The binder covers a patch on a JAB domain-containing protein from a Gemmataceae bacterium: an exposed strand, the loops around it and the start of a nearby helix. The structures are computed, and so is every change in binding, which a model estimates from predicted interfaces without any measurement.

The target: MSLLDDQIIRSSLLQAWAESKPGTFEAHEEGGFILRDTDGALRVERWPRGGQNEIFVPLHPGGKRGDATIVATFHTHPNVGPDFQQEPSLTDIRAVRDDAELSHAEFEGEYVISHEQVYRIETDGRVRTIGETKTVLKID

The starting binder, a 66-residue miniprotein: VSEERKFAILAGYSDETLDELEEWFEENPPMRIYPHDSGSNGSLMTKEEFERLAARIRREREEARQ

Predicted structure:
């Protein structure tokens, strides 16, 4: 059972991908928290738009946003070319593995959406390929 | 992340993006910034620091138009 099988989550990630303007000179990172409310409902809380190589993340003490539990995070890698990495960077991996506020059992890791593949950075820092982006996000 | 690096990052943003960030800092002070070459926890940016850096950027842009 994958968070990305949920229609609300998949639609939100697809919108973030589109907003990041992938493959254009205006490309920028987008991201957010995947949250589970106290009644079990899933939703996405977006972060501010980033730049080509950076993103802002709101504080999340206790692995929460308000009363909602952070069950995953995500961000996009929409740039192409030799200066841009499609797979998660070392910084991305460390941000997941070493965030004391994301050490709770419900946190599954961070999805990184790129042109060809969706990756997941797991809580131990391993990176797995989830699948092709167009398949995972149902593009078409 | 040094203040000079934070300034350089924000100086690359449009006025519109800086306006959007200002609203975010009203609702979420402080936030962490994660440049891809930074450490594992990113770097903290307070609302006051953001406002100071943004004001400097806008002042320099205004002077450049004159």
């Amino acid at each position: 059972m994958s968070l990305l099988d949920d229609q609300i989550i998949r639609s939100s990630l697809l919108q973030a991908w589109a907003e990041s303007k992938p493959g254009t000179f205006e490309a920028h990172e987008e991201g957010g928290f995947i949250l589970r409310d106290t009644d079990g409902a899933l939703r996405v809380e977006r972060w501010p738009r980033g730049g080509q190589n950076e993103i802002f993340v709101p504080l999340h003490p206790g692995g929460k946003r308000g009363d909602a539990t952070i069950v995953a995070t995500f961000h996009t890698h929409p740039n192409v070319g030799p200066d841009f990495q499609q797979e998660p960077s070392l910084t991305d991996i460390r941000a997941v593995r070493d965030d004391a506020e994301l050490s709770h059992a419900e946190f599954e890791g961070e999805y990184v959406i790129s042109h060809e593949q969706v990756y997941r950075i797991e809580t131990d820092g391993r990176v797995r390929t989830i699948g092709e982006t167009k398949t995972v996000l149902k593009i078409d | 992340v040094s203040e000079e690096r934070k300034f350089a990052i924000l100086a690359g943003y449009s006025d519109e993006t800086l306006d959007e960030l200002e609203e975010w800092f009203e609702e979420n002070p402080p936030m962490r910034i994660y440049p891809h070459d930074s450490g594992s926890n990113g770097s903290l940016m307070t609302k006051e620091e953001f406002e100071r850096l943004a004001a400097r950027i806008r002042r320099e842009r205004e002077e450049a138009r004159q």

The binder's first strand pairs with the target's backbone at Ile55 and Val57, while its second helix lies over the target's Pro48 and Phe56. Each round alters the best design so far, the parent sequence.

Round one combines W24I and Y34W. The binder's Trp24 rests against the target's Trp47 and Pro48, while Tyr34 pairs with Ile55 and touches Val57 and Ala95. Computed binding goes down sharply, and the model cannot place the variant reliably. Isoleucine may be too small to replace the broad ring, or tryptophan too bulky at 34.

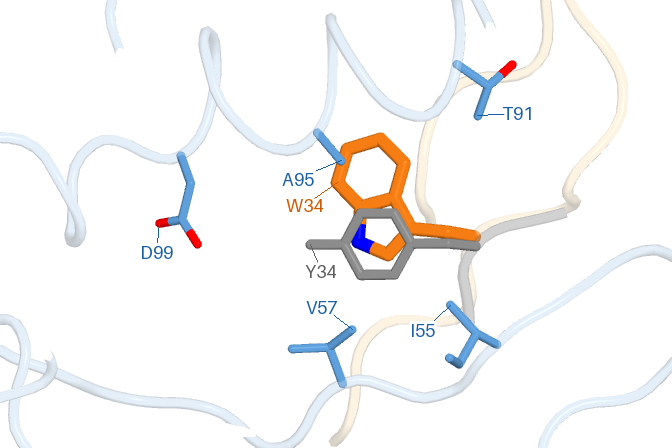
Y34W near the target's Ile55, Val57 and Ala95, with the old side chain gray, the new one orange and target residues blue. The close-ups each come from a single predicted structure, whose polar contacts are dashed; some don't hold up in repeat predictions, and the text doesn't count them.

Round two tries W24Y, again at the Trp47 and Pro48 contact, with M45Y, where the binder's methionine touches the target's Phe56. The variant scores far below the parent sequence and has no trustworthy binding position. Losing Trp24 is common to both rounds and makes a plausible cause, though neither isolates it.

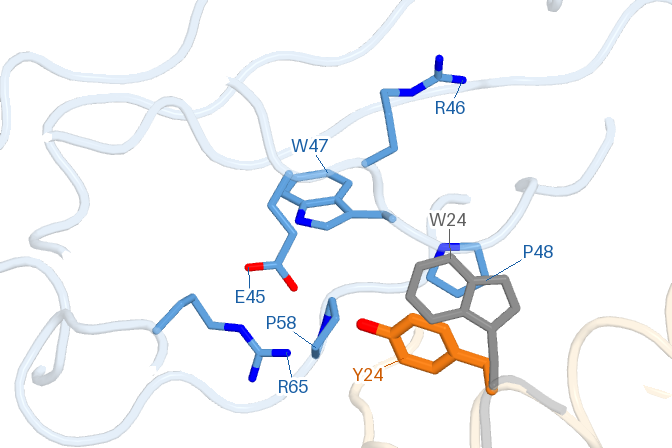
W24Y beside the target's Trp47 and Pro48.

Next come Y13L and M31L. The binder's Tyr13 hydrogen-bonds to the target's Glu54 and leans on Phe56, and Met31 lies across Pro48, Phe56, Val57 and Pro58. The pair is predicted to weaken binding. Leu13 loses Glu54, Leu31 loses Val57, and Phe25 slips off Phe56. Leucine offers neither tyrosine's hydroxyl nor methionine's flexible reach, and either could matter.

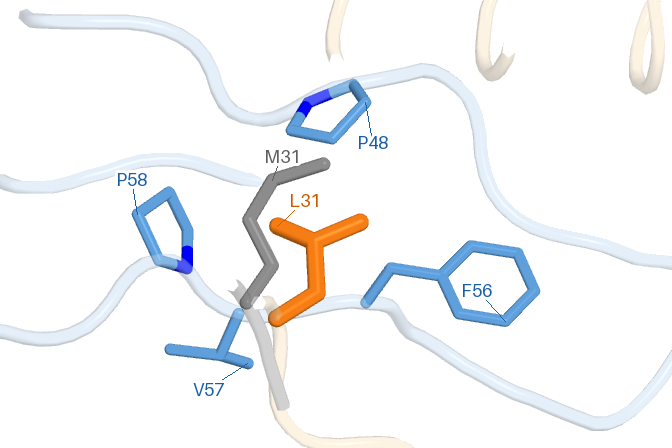
M31L among the target's Pro48, Phe56, Val57 and Pro58.

Round four puts charges into the binder's second helix with F25R and N28E. Phe25 sits against the target's Phe56, and Asn28 touches Pro58 and hydrogen-bonds to Arg65. These changes are predicted to destabilize the complex severely, leaving its arrangement uncertain. Glutamate could in principle suit Arg65, but arginine at 25 probably fits poorly into a nonpolar cluster.

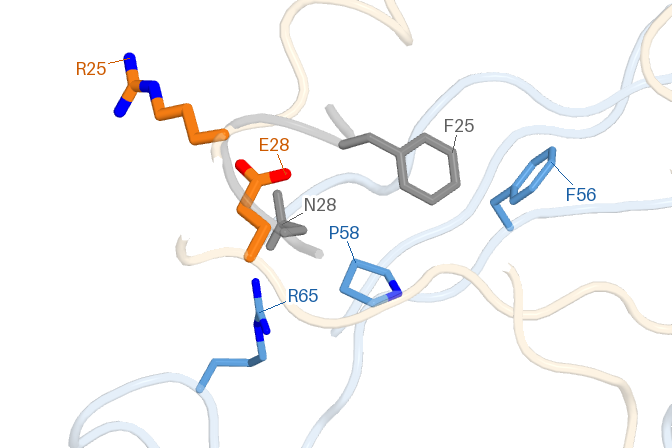
F25R and N28E, overlaid on the parent's pose, with the target's Phe56, Pro58 and Arg65.

In round five, T17K replaces a helix residue touching the target's Arg49, and I33L a strand residue touching Glu54 and Phe56. Computed binding goes up, and this variant becomes the parent sequence. Leu33 keeps the same partners. Lys17 hydrogen-bonds to the backbone of Arg49 and Gly50, and the binder's Glu20 gains a salt bridge to Arg49. Those bonds may outweigh having two positive charges close together, although a better fit from leucine could also contribute.

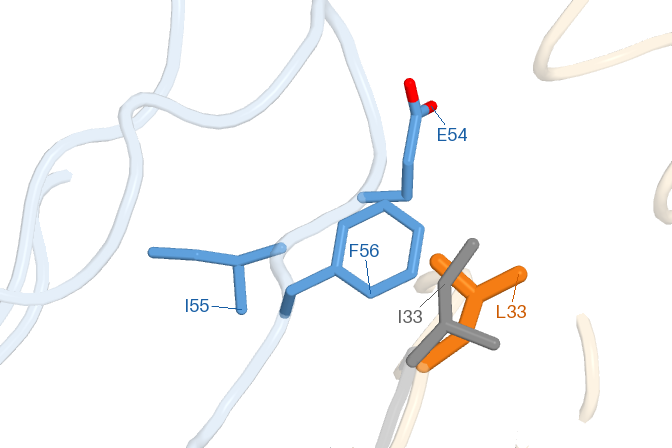
I33L against the target's Glu54, Ile55 and Phe56.

Round six pairs P35V with N41G. The binder's Pro35 only grazes the target's Asn53, Glu54 and Thr91, and Asn41 just brushes Arg94 and Asp98. The result scores above the parent sequence, so both changes carry forward. Val35 makes a backbone hydrogen bond to Thr91 and Gly41 has no lasting contact, while the binder's Asp37 and Ser40 gain bonds to Asn53 and Thr91 respectively. Removing a rigid proline and adding a flexible glycine may let this stretch settle against the target.

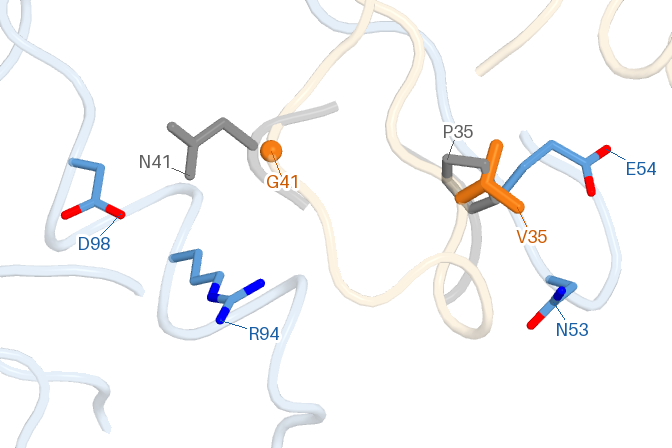
P35V and N41G near the target's Asn53, Glu54, Arg94 and Asp98.

L10A and R32K follow. Leu10, in the binder's first helix, touches the target's Phe56, while Arg32 pairs with Val57 and rests on Leu59. Computed binding falls steeply. Lys32 preserves arginine's contacts, but Ala10 no longer reaches the target, and the salt bridge from Glu20 to Arg49 disappears. The likelier culprit is alanine, which leaves less nonpolar cover around Phe56.

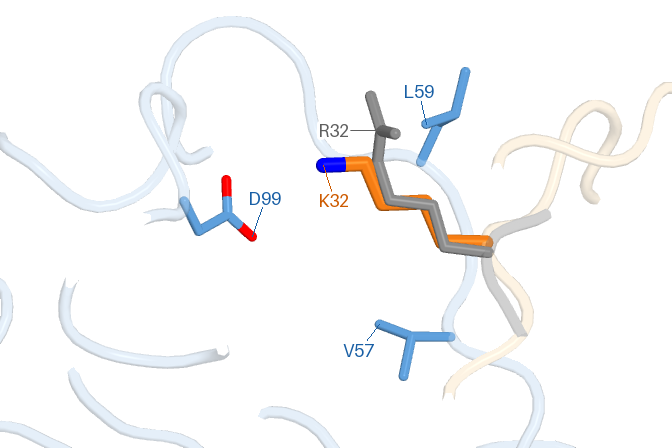
R32K alongside the target's Val57 and Leu59.

Round eight makes a single change, G39P, in a binder loop where glycine's backbone hydrogen-bonds to the target's Thr91 and Arg94. It is predicted to weaken binding. Pro39 keeps only the Arg94 bond, and farther away Leu10 and Met31 lose Phe56. Proline lacks a backbone NH and restricts the loop's shape, which could explain the cost.

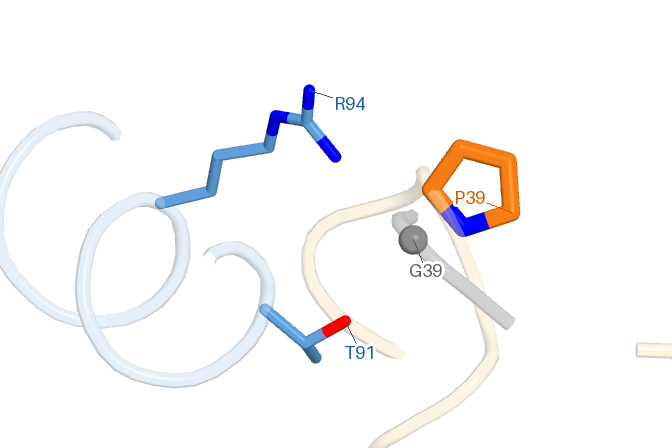
G39P next to the target's Thr91 and Arg94.

Round nine tests Y13F and L44A. The binder's Tyr13 hydrogen-bonds to the target's Glu54, and Leu44, on the second strand, touches Leu59. This variant scores far below the parent sequence, with no dependable docking. As in round three, the hydroxyl at 13 is gone, but trimming Leu44 could also loosen the interface or the binder's fold.

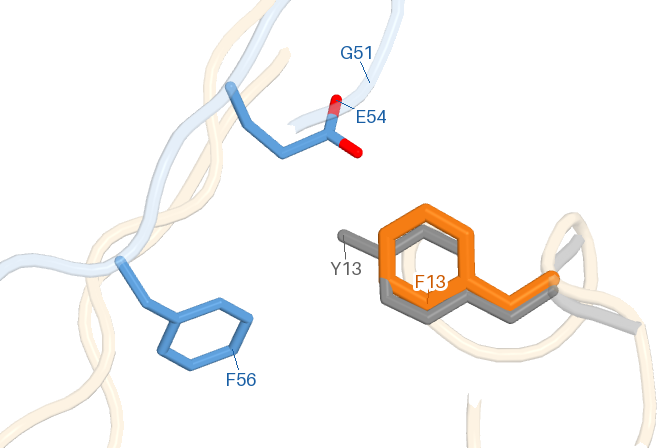
Y13F, overlaid on the parent's pose, near the target's Gly51, Glu54 and Phe56.

Round ten combines H36I with G39P, again at the glycine bonded to Thr91 and Arg94. The binder's His36 hydrogen-bonds to the target's Glu29, Ser89 and Asp92, and through its backbone to Asn53 and Thr91. Computed binding drops heavily, and no convincing complex emerges. G39P alone costs less, so H36I probably adds damage by putting a greasy side chain in a polar pocket.

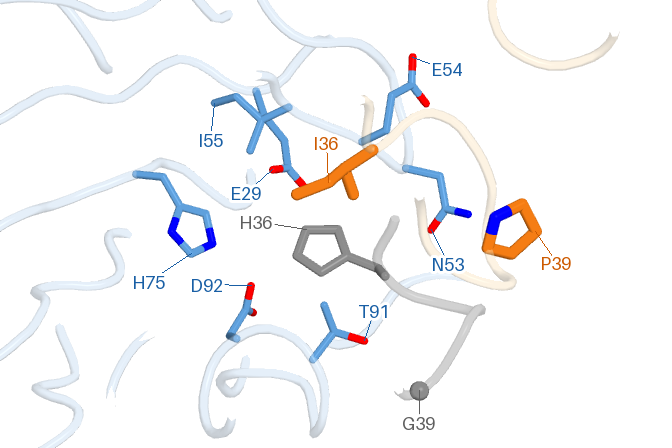
H36I and G39P, overlaid on the parent's pose, with the target's Glu29, Asn53, Thr91 and Asp92.

Then come R32S, at the binder residue that pairs with the target's Val57 and touches Leu59, and S38P, at a serine that skims Thr91. Together they are predicted to destabilize the complex. Ser32 keeps the strand pairing but loses Leu59. Pro38 makes no stable contact, and its neighbors His36 and Gly39 lose their backbone bonds to Thr91, suggesting that proline distorts the loop.

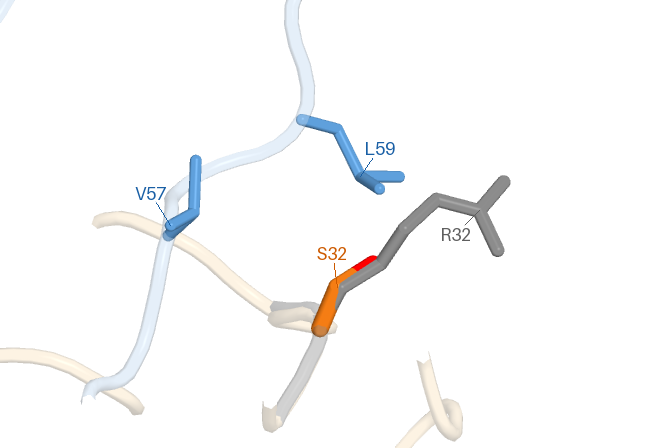
R32S beside the target's Val57 and Leu59.

Round twelve brings E20W and S38N. The binder's Glu20 forms the salt bridge with the target's Arg49, and Ser38 lightly touches Thr91. Computed binding goes down a long way, and the binder's placement becomes unreliable. Tryptophan cannot supply the negative charge that complements Arg49, a likely cause, though asparagine may also upset the loop.

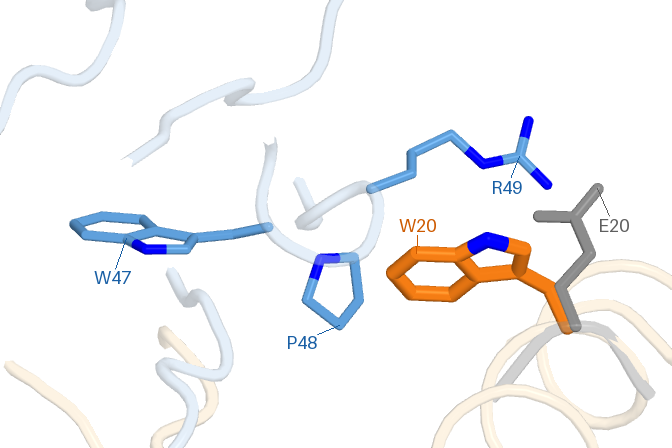
E20W, overlaid on the parent's pose, by the target's Trp47, Pro48 and Arg49.

Round thirteen is P29G, in the loop leading into the binder's first strand, where proline has no regular contact with the target. The change is predicted to strengthen binding and joins the parent sequence. Glycine makes no steady contact either, and the bonds gained by Asp37 and Ser40 vanish, so contacts do not explain the gain. Perhaps a looser turn helps the helix and strand sit together.

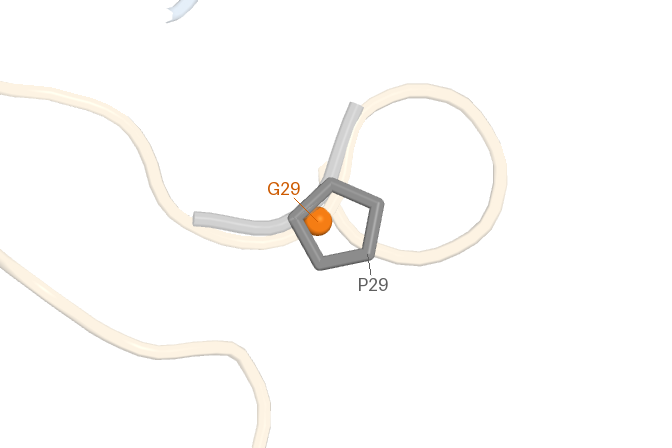
P29G, with no target residue near enough to show.

L10Y and M45I change two binder residues that both touch the target's Phe56. Computed binding holds about level, and the parent sequence stays. Both replacements still reach Phe56, suggesting some freedom of shape here as long as the ring stays covered.

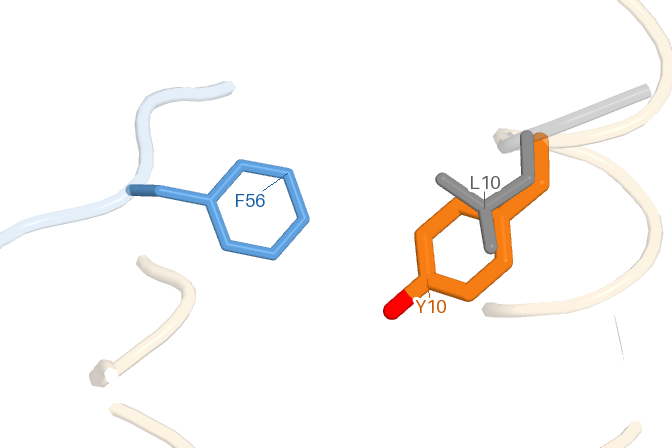
L10Y against the target's Phe56.

L21M changes a binder helix residue lying against the target's Pro48 and Phe56. It scores about the same as the parent sequence and is not kept. Methionine touches the same partners, probably because it is similar in size and also nonpolar.

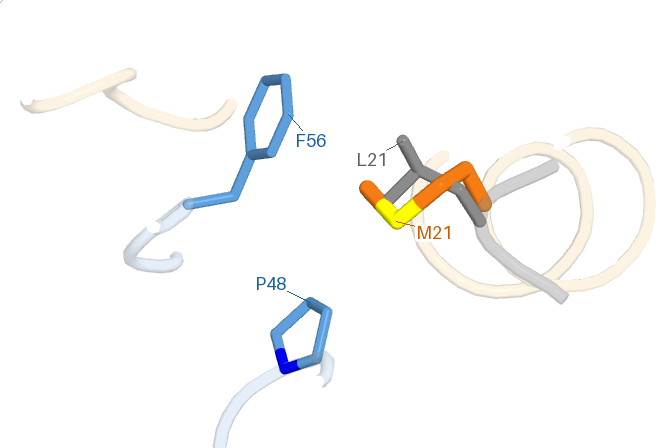
L21M with the target's Pro48 and Phe56.

Round sixteen tries Y34R, where the binder's tyrosine pairs with the target's Ile55 and touches Val57, Thr91 and Ala95. Predicted binding is essentially unchanged, so tyrosine stays. Arg34 keeps the backbone pairing and forms salt bridges with Asp92 and Glu110, but loses Val57. The charge pairs may merely repay the cost of shedding water and giving up aromatic packing.

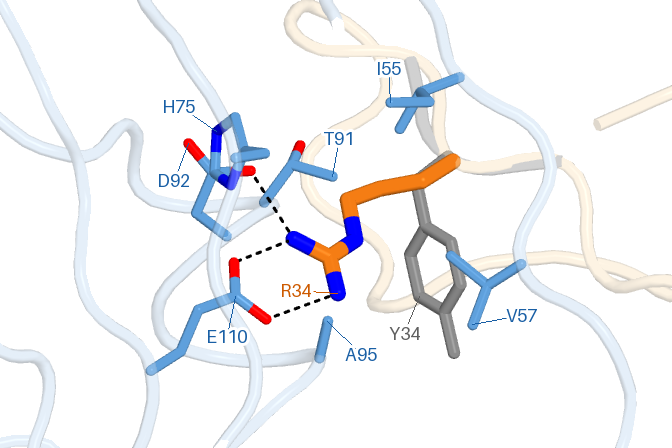
Y34R among the target's Ile55, Thr91, Asp92 and Glu110.

The best design overall comes from round thirteen and carries T17K, P29G, I33L, P35V and N41G. It scores far above the starting binder, with a confidently predicted interface.

Its sequence: VSEERKFAILAGYSDEKLDELEEWFEENGPMRLYVHDSGSGGSLMTKEEFERLAARIRREREEARQ

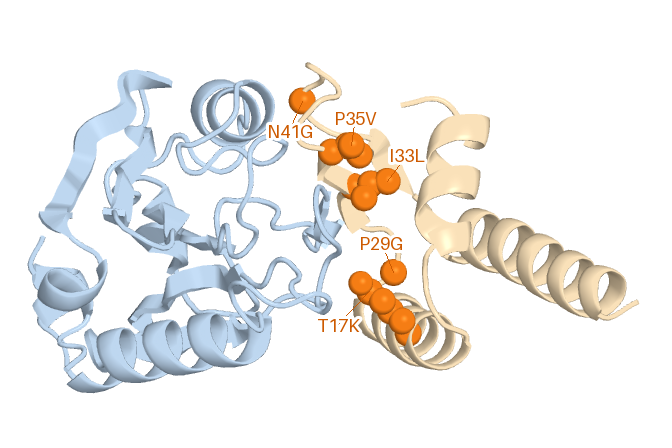
The final complex, with the target pale blue, the binder pale orange and side chains that differ from the start as orange spheres.

Against this target, the predictions favor a binder strand paired with Ile55 and Val57, and generous nonpolar cover over Pro48 and Phe56. Binder positions 10, 21, 25, 31, 33 and 45 provide that cover, with Trp24 resting on the target's Trp47 and Pro48. Positions 10, 21 and 45 accept some other sizable, largely nonpolar side chains, and 34 takes tyrosine or arginine.

Around that core, the predictions favor matched polar groups: the binder's Tyr13 facing Glu54, Lys17 and Glu20 at the Arg49 loop, and His36 among Glu29, Ser89 and Asp92. They also prefer glycine to proline at 29 and 39. Going mostly by paired changes, the things to avoid are shrinking or charging the nonpolar contacts, replacing Trp24, stripping away those polar groups, and adding proline to the loop that meets the target's Thr91.